Shaping a minibinder against an ArsR-type helix-turn-helix protein

A phenylalanine on the target's first helix stands among leucines and alanines, with charged residues nearby. The target is an HTH arsR-type domain-containing protein from an unclassified member of the Parcubacteria group.

Target sequence: MKEAAKLFKVLSNEKRLGILKLLTKHNELTVSDIADRVNLSIKATSKHTIMLYNAKILDRRQGKGTAYYSLNKPLNKFAHLALVAMKELA

The binder has 64 residues and meets this site with two helices.

Starting design: MSEPEKIEAQIIRIARTAMEKEKELLSLVAESGSPEEEEAVKDFFKIIFKQIKERYERFLKMVS

In silico complex, binder last:
Amino acid sequence: MKEAAKLFKVLSNEKRLGILKLLTKHNELTVSDIADRVNLSIKATSKHTIMLYNAKILDRRQGKGTAYYSLNKPLNKFAHLALVAMKELA
Amino acid sequence: MSEPEKIEAQIIRIARTAMEKEKELLSLVAESGSPEEEEAVKDFFKIIFKQIKERYERFLKMVS
């Protein structure tokens, strides 16, 4: 089962960890909102959020002209334990 | 408890939680028998412990 390895490789990036910490504090944010708060371009932020979405860590809904990201519910056991370990570091 | 003591206690709790979750995750991936999964978990926690260490170093500067 390679899914845990792929998950932890996606999580092993300080920018993506920053995005996750932000979404533990805010229920839902647009890519633009995330980019502003983590001081990245919209393009770089979109790349990171898409990687997190493809790994099933984030959920995405399409609003009017923009995508909204939130923490996926439910998270699998591996993702949940990783989130518990990191969320107090914000 | 003083504010510096509260901050230090928080960092210790964060470190203890991270160690506990690393142990739980390593136990779970050991069930699969995959060295690749074990390495990925360990690499993730290297980042987590680096961030904890950095927070503690900032705390020590604050109280010096």

All structures and outcomes here are computed, and none has been measured. Each step makes substitutions in the baseline, the best binder so far, and they carry forward only if the result improves on it.

Step 1. Q: Binder L25, on the first helix, rests against target F8, F78 and L81. How would L25G change engagement? A: It is predicted to weaken it. Glycine only grazes target L81, so it probably leaves a hydrophobic gap and may loosen the helix.

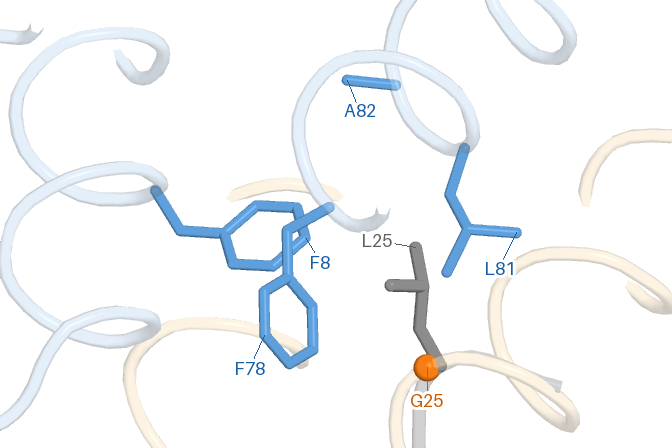
L25G with target F8, F78, L81 and A82, showing the old side chain in gray, the new in orange and target residues in blue. Only one of the repeated predictions is pictured each time, with dashes for its possible hydrogen bonds; a bond that most other predictions lack is treated as absent in the text.

Step 2. Q: Binder F44, on the second helix, nestles among target F8, L11, L17 and A82. Is F44M a downgrade? A: Yes, a large predicted one. No reliable binding arrangement emerges, suggesting that a flexible methionine cannot replace the broad, rigid ring.

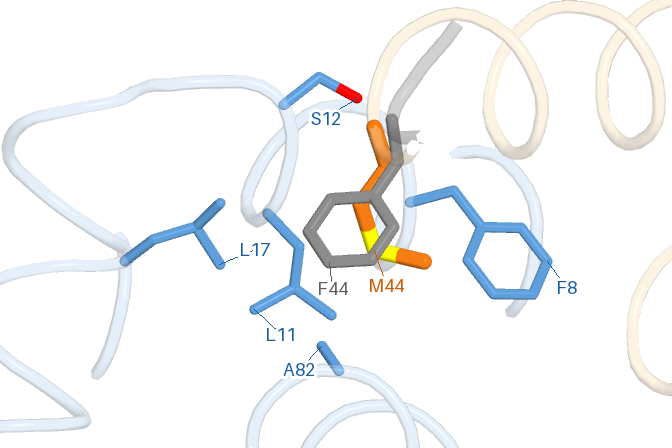
F44M with target F8, L11, L17 and A82.

Step 3. Q: Binder Q51, on the second helix, hydrogen-bonds to target K21. How does Q51K compare with the baseline? A: It is expected to underperform badly. The lysine lies against target L89 and the hydrogen bond disappears, plausibly because two lysines repel each other.

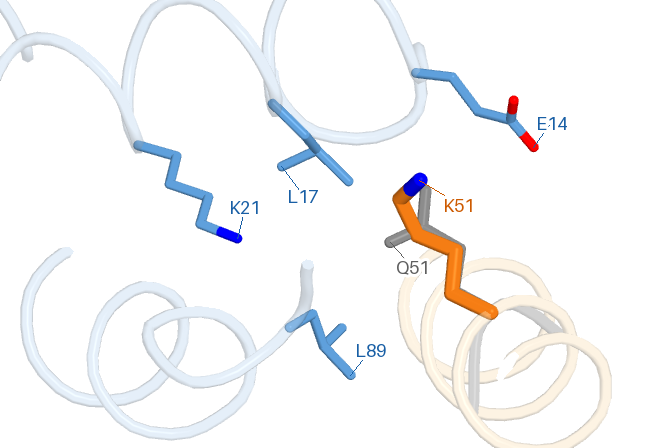
Q51K with target E14, L17, K21 and L89.

Step 4. Q: Binder V29, on the first helix, touches target F78, while I47, on the second, touches target S12. Is V29F with I47L better, worse or the same? A: About the same, as modelled. The binder shifts, with F29 meeting target M1 and L47 spanning target S12, N13, E14 and L17. Binder I14 leaves target E88 and L89, so gains and losses may cancel.

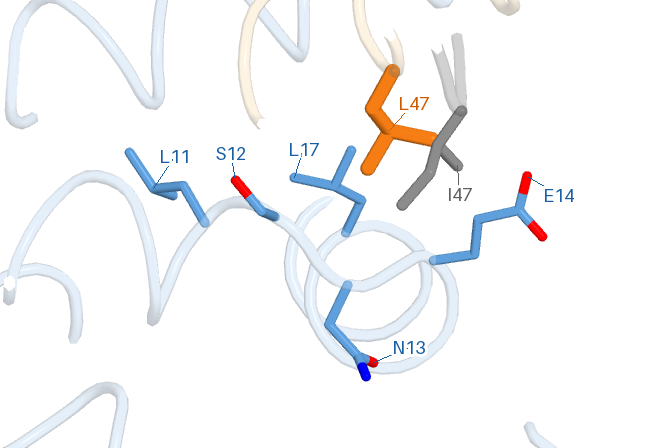
I47L with target S12, N13, E14 and L17.

Step 5. Q: Binder L28, on the first helix, leans on target K77 and F78. What does L28V do to engagement? A: Predicted engagement falls sharply, and the binder's placement becomes uncertain. Valine is shorter and less suited to helices, and either property could matter.

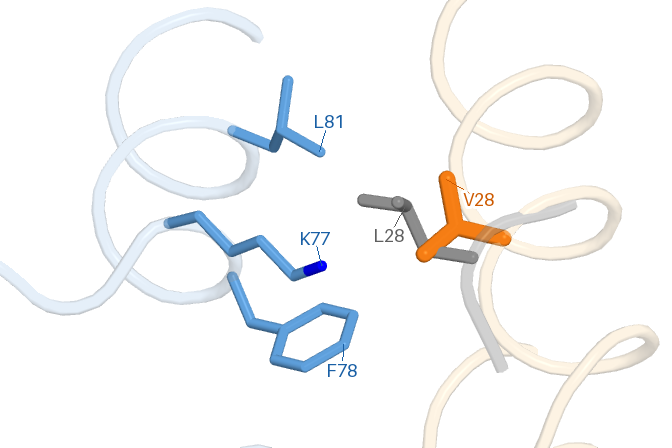
L28V with target K77, F78 and L81.

Step 6. Q: Return to binder Q51 and its hydrogen bond with target K21. Is Q51R a downgrade? A: Yes, a severe one in the prediction. Arginine touches target L89 and forms a salt bridge with target E14, while binder K50 loses its own. The new bridge seems merely to take a neighbor's partner, at the cost of the hydrogen bond.

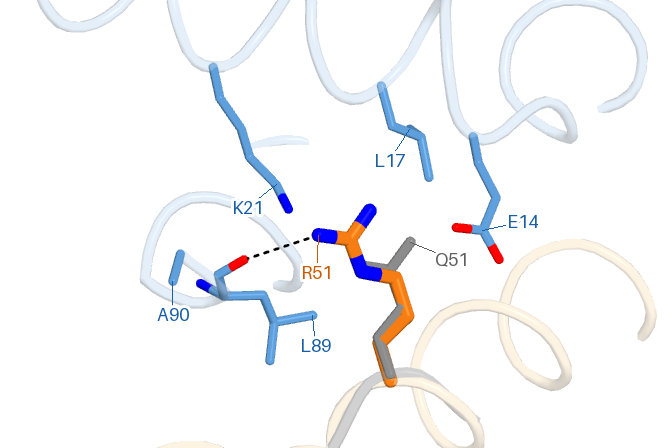
Q51R with target E14, K21 and L89.

Step 7. Q: On the second helix, binder E36 touches target A5 and pairs with target K9, while binder K50 pairs with target E14. How do E36Y and K50Y fare together? A: They are expected to fall far below the baseline. No dependable complex emerges. Losing both salt bridges is a likely cause, though this step cannot divide the blame.

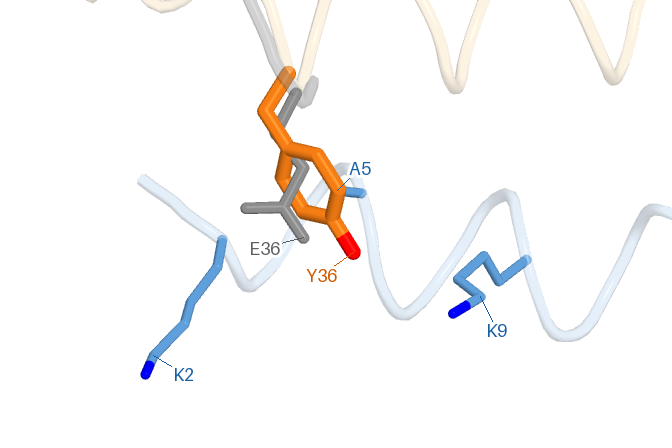
E36Y with target K2, A5 and K9.

Step 8. Q: Binder I48, on the second helix, contacts target M86 and L89. Is I48V better, worse or the same? A: The prediction is about the same. Valine only brushes target A85, M86 and L89, but binder S32 and E37 now reach target M1, perhaps compensating.

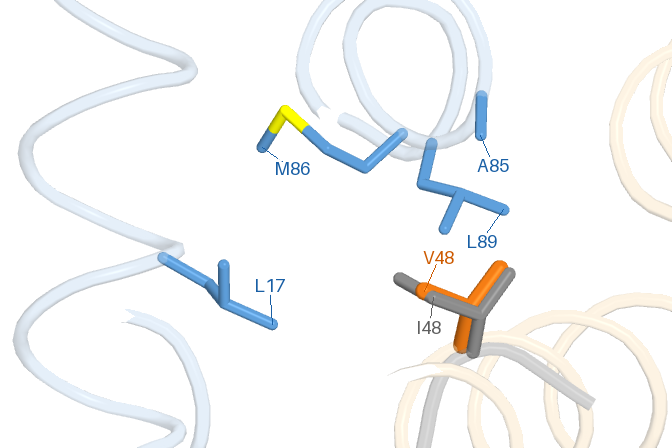
I48V with target A85, M86 and L89.

Step 9. Q: Binder K50 makes its salt bridge with target E14. How would K50V alter engagement? A: It greatly weakens modelled engagement. Valine keeps no lasting contact with the target, presumably because it has neither the reach nor the charge.

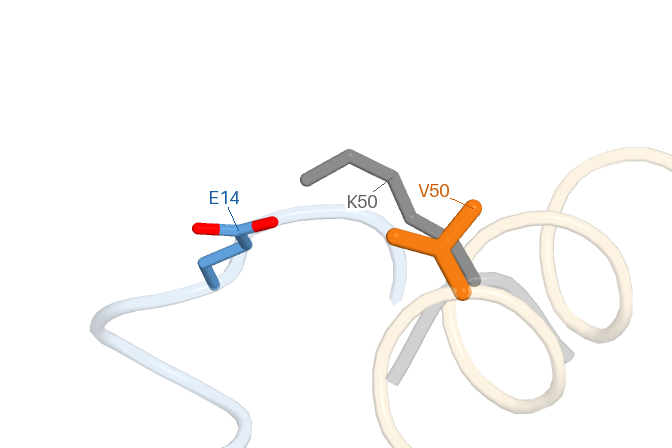
K50V with target E14.

Step 10. Q: K50M puts a longer neutral side chain in place of that same partner of target E14. Is it a downgrade? A: Yes, by prediction, though less than valine. Methionine just skims target E14, and binder F44 loses target L17. Length apparently recovers only part of what lysine supplies.

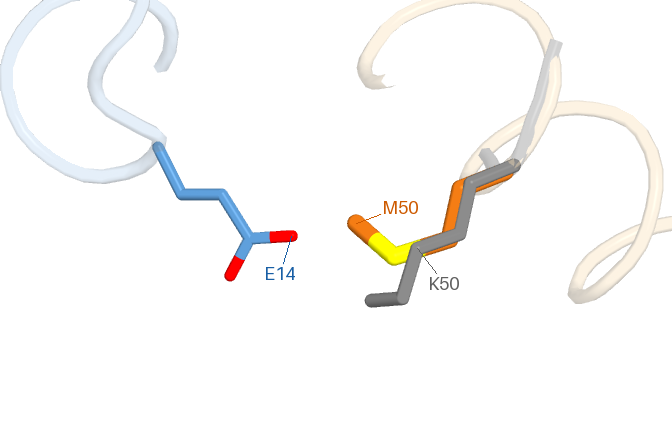
K50M with target E14.

Step 11. Q: Binder F45, on the second helix, sits against target A85. How does F45L measure up? A: It is predicted to do far worse, with no trustworthy placement. That modest contact hardly explains the loss, though the ring may also brace the binder's own helices.

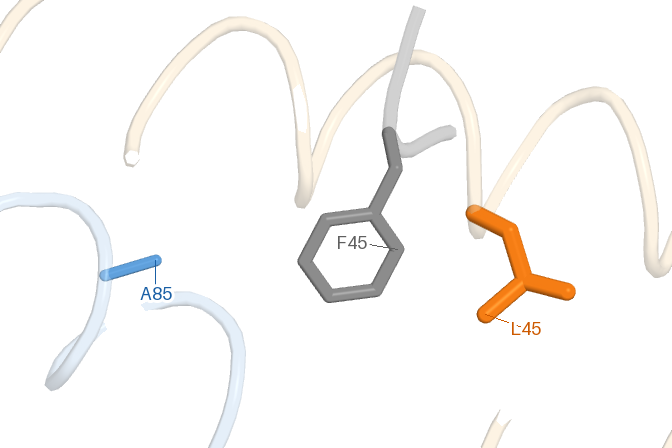
F45L with target A85.

Step 12. Q: Binder F44 lies among target F8, L11, L17 and A82, and binder I48 against target M86 and L89. Is F44Y with I48V better, worse or the same? A: Better, as computed, and both enter the baseline. Tyrosine keeps the ring's contacts and hydrogen-bonds to the backbone of target A82, while valine has no persistent contact. Since I48V alone changes little, the tyrosine or the combination probably supplies the gain.

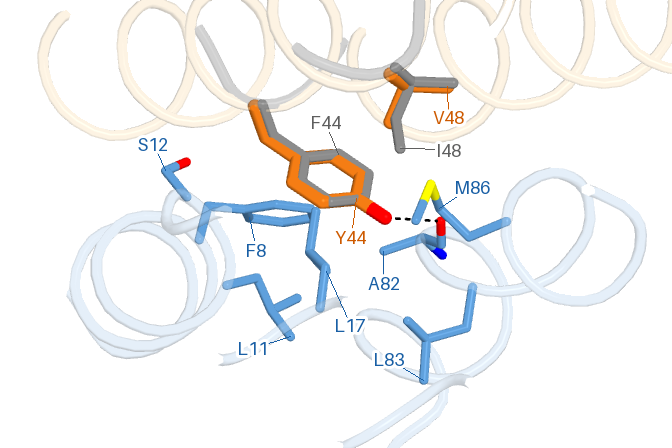
F44Y and I48V with target F8, L11, L17, A82 and M86.

Step 13. Q: Binder I52, on the second helix, touches target L89. How would I52M change engagement? A: It is predicted to weaken it. Methionine still touches target L89, while other contacts reshuffle around target F78, A82 and A85. The contacts offer no clear explanation.

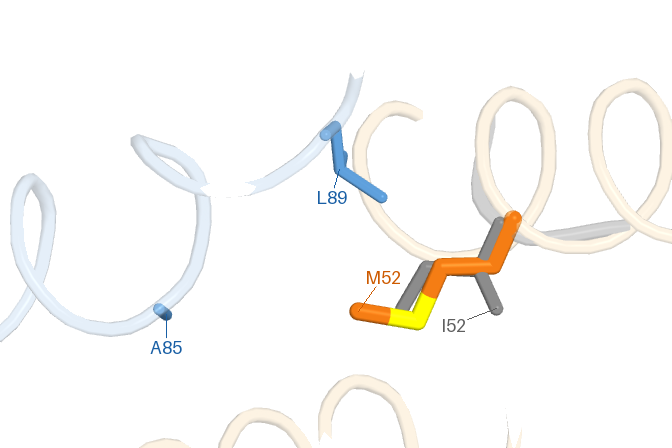
I52M with target A85 and L89.

Step 14. Q: Binder E37, on the second helix, touches target K2, A4 and A5 and bonds to the A4 backbone. Binder Y44 occupies its pocket, bonded to target A82. Is E37Y with Y44I a downgrade? A: Yes, a large predicted one, with no credible docking. Removing the ring at 44 would fit step 2, but E37Y may contribute too.

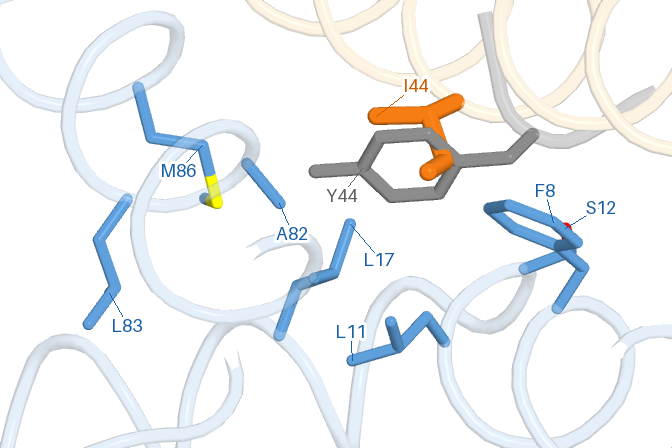
Y44I with target F8, L11, L17 and A82.

Step 15. Q: Binder V41, on the second helix, presses on target F8. How does V41I compare with the baseline? A: It is expected to outperform it, and is kept. Isoleucine still meets target F8, while binder V29 regains target F78 and binder E36 reaches target K2. The extra carbon plausibly makes a snugger fit against the ring.

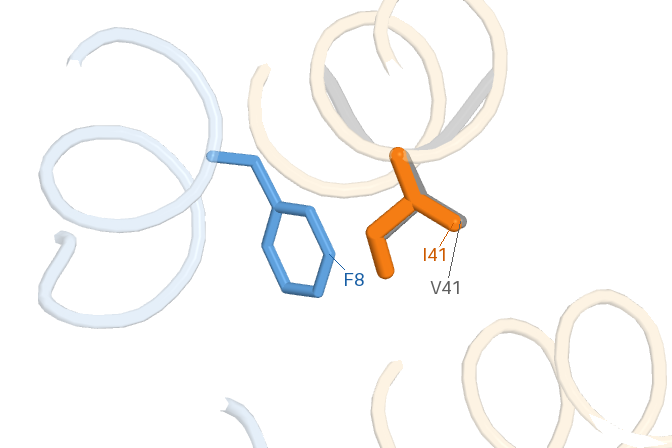
V41I with target F8.

Step 16. Q: Binder Y44 contacts target F8, L11 and L17 and bonds to the backbone of target A82. Is Y44F better, worse or the same? A: About the same in the prediction, so tyrosine stays. Phenylalanine loses the bond but keeps the packing and adds target M86. Here the ring seems to matter more than its hydroxyl.

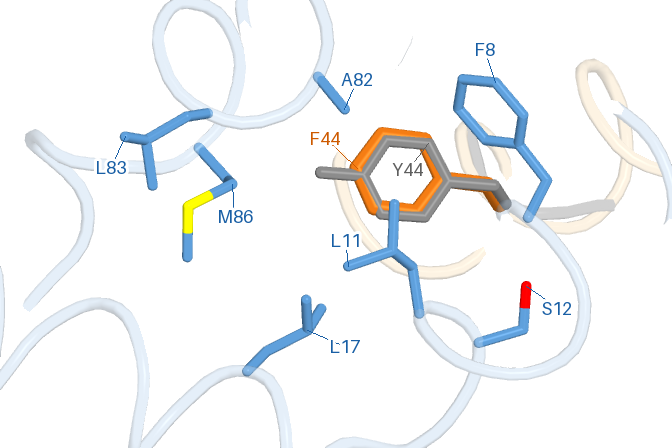
Y44F with target F8, L11, L17, A82 and M86.

Step 17. Q: Binder V48 only grazes target M86 and L89. What does V48I do to engagement? A: It strengthens predicted engagement, and isoleucine returns to the baseline. It lightly touches target L17, A85, M86 and L89, and binder R55 gains a hydrogen bond to the target L89 backbone. The two residues roughly tie in step 8, so the preference may depend on binder I41 and Y44.

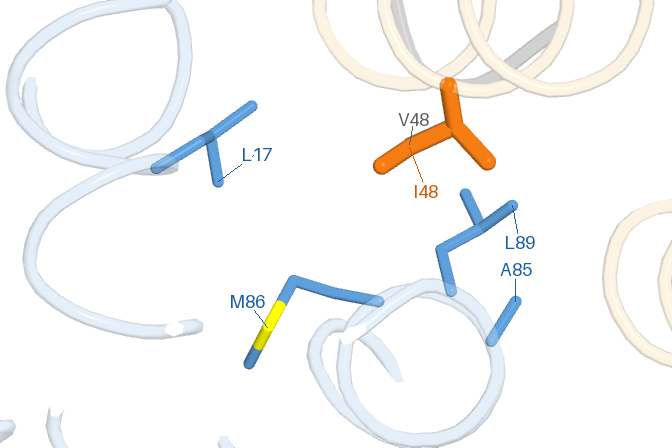
V48I with target L17, A85, M86 and L89.

Step 18. Q: Binder I14, on the first helix, rests on target E88 and L89. Is I14V a downgrade? A: No, it is modelled as a lateral move, and I14 stays. Valine keeps both contacts and adds target A85, while binder Q10 bonds to the target E88 backbone. Either branched side chain appears to fit.

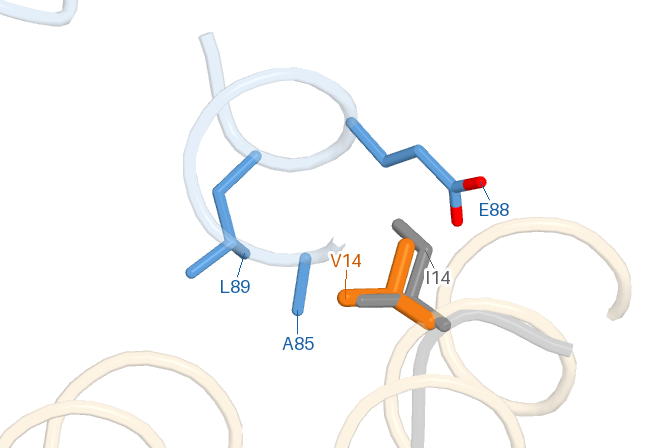
I14V with target A85, E88 and L89.

The best design is the baseline from step 17, which differs from the start by V41I and F44Y. It is predicted to be far better than the start, and its interface is modelled with confidence.

Final design: MSEPEKIEAQIIRIARTAMEKEKELLSLVAESGSPEEEEAIKDYFKIIFKQIKERYERFLKMVS

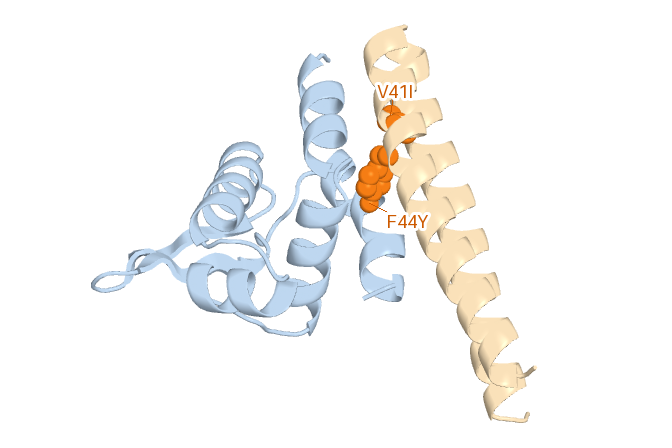
The final complex, with the target in pale blue, the binder in pale orange and the V41I and F44Y side chains as orange spheres.

What, then, does this target want? The predictions favor a hydrophobic center around target F8, with leucine at binder position 25, isoleucine at 41 and an aromatic ring at 44, either tyrosine or phenylalanine. Around it they favor binder L28 against target K77 and F78, phenylalanine at 45, and isoleucines at 48 and 52 near target L89. Binder position 14 accepts isoleucine or valine.

At the rim, the predictions favor matched polar partners: binder K50 with target E14, and neutral binder Q51 with target K21. Binder E36 pairs with target K9, although its contribution is never isolated. They argue against shrinking the leucines at 25 and 28, removing the ring at 44 or 45, neutralizing 50, putting a positive charge at 51, or using methionine at 52.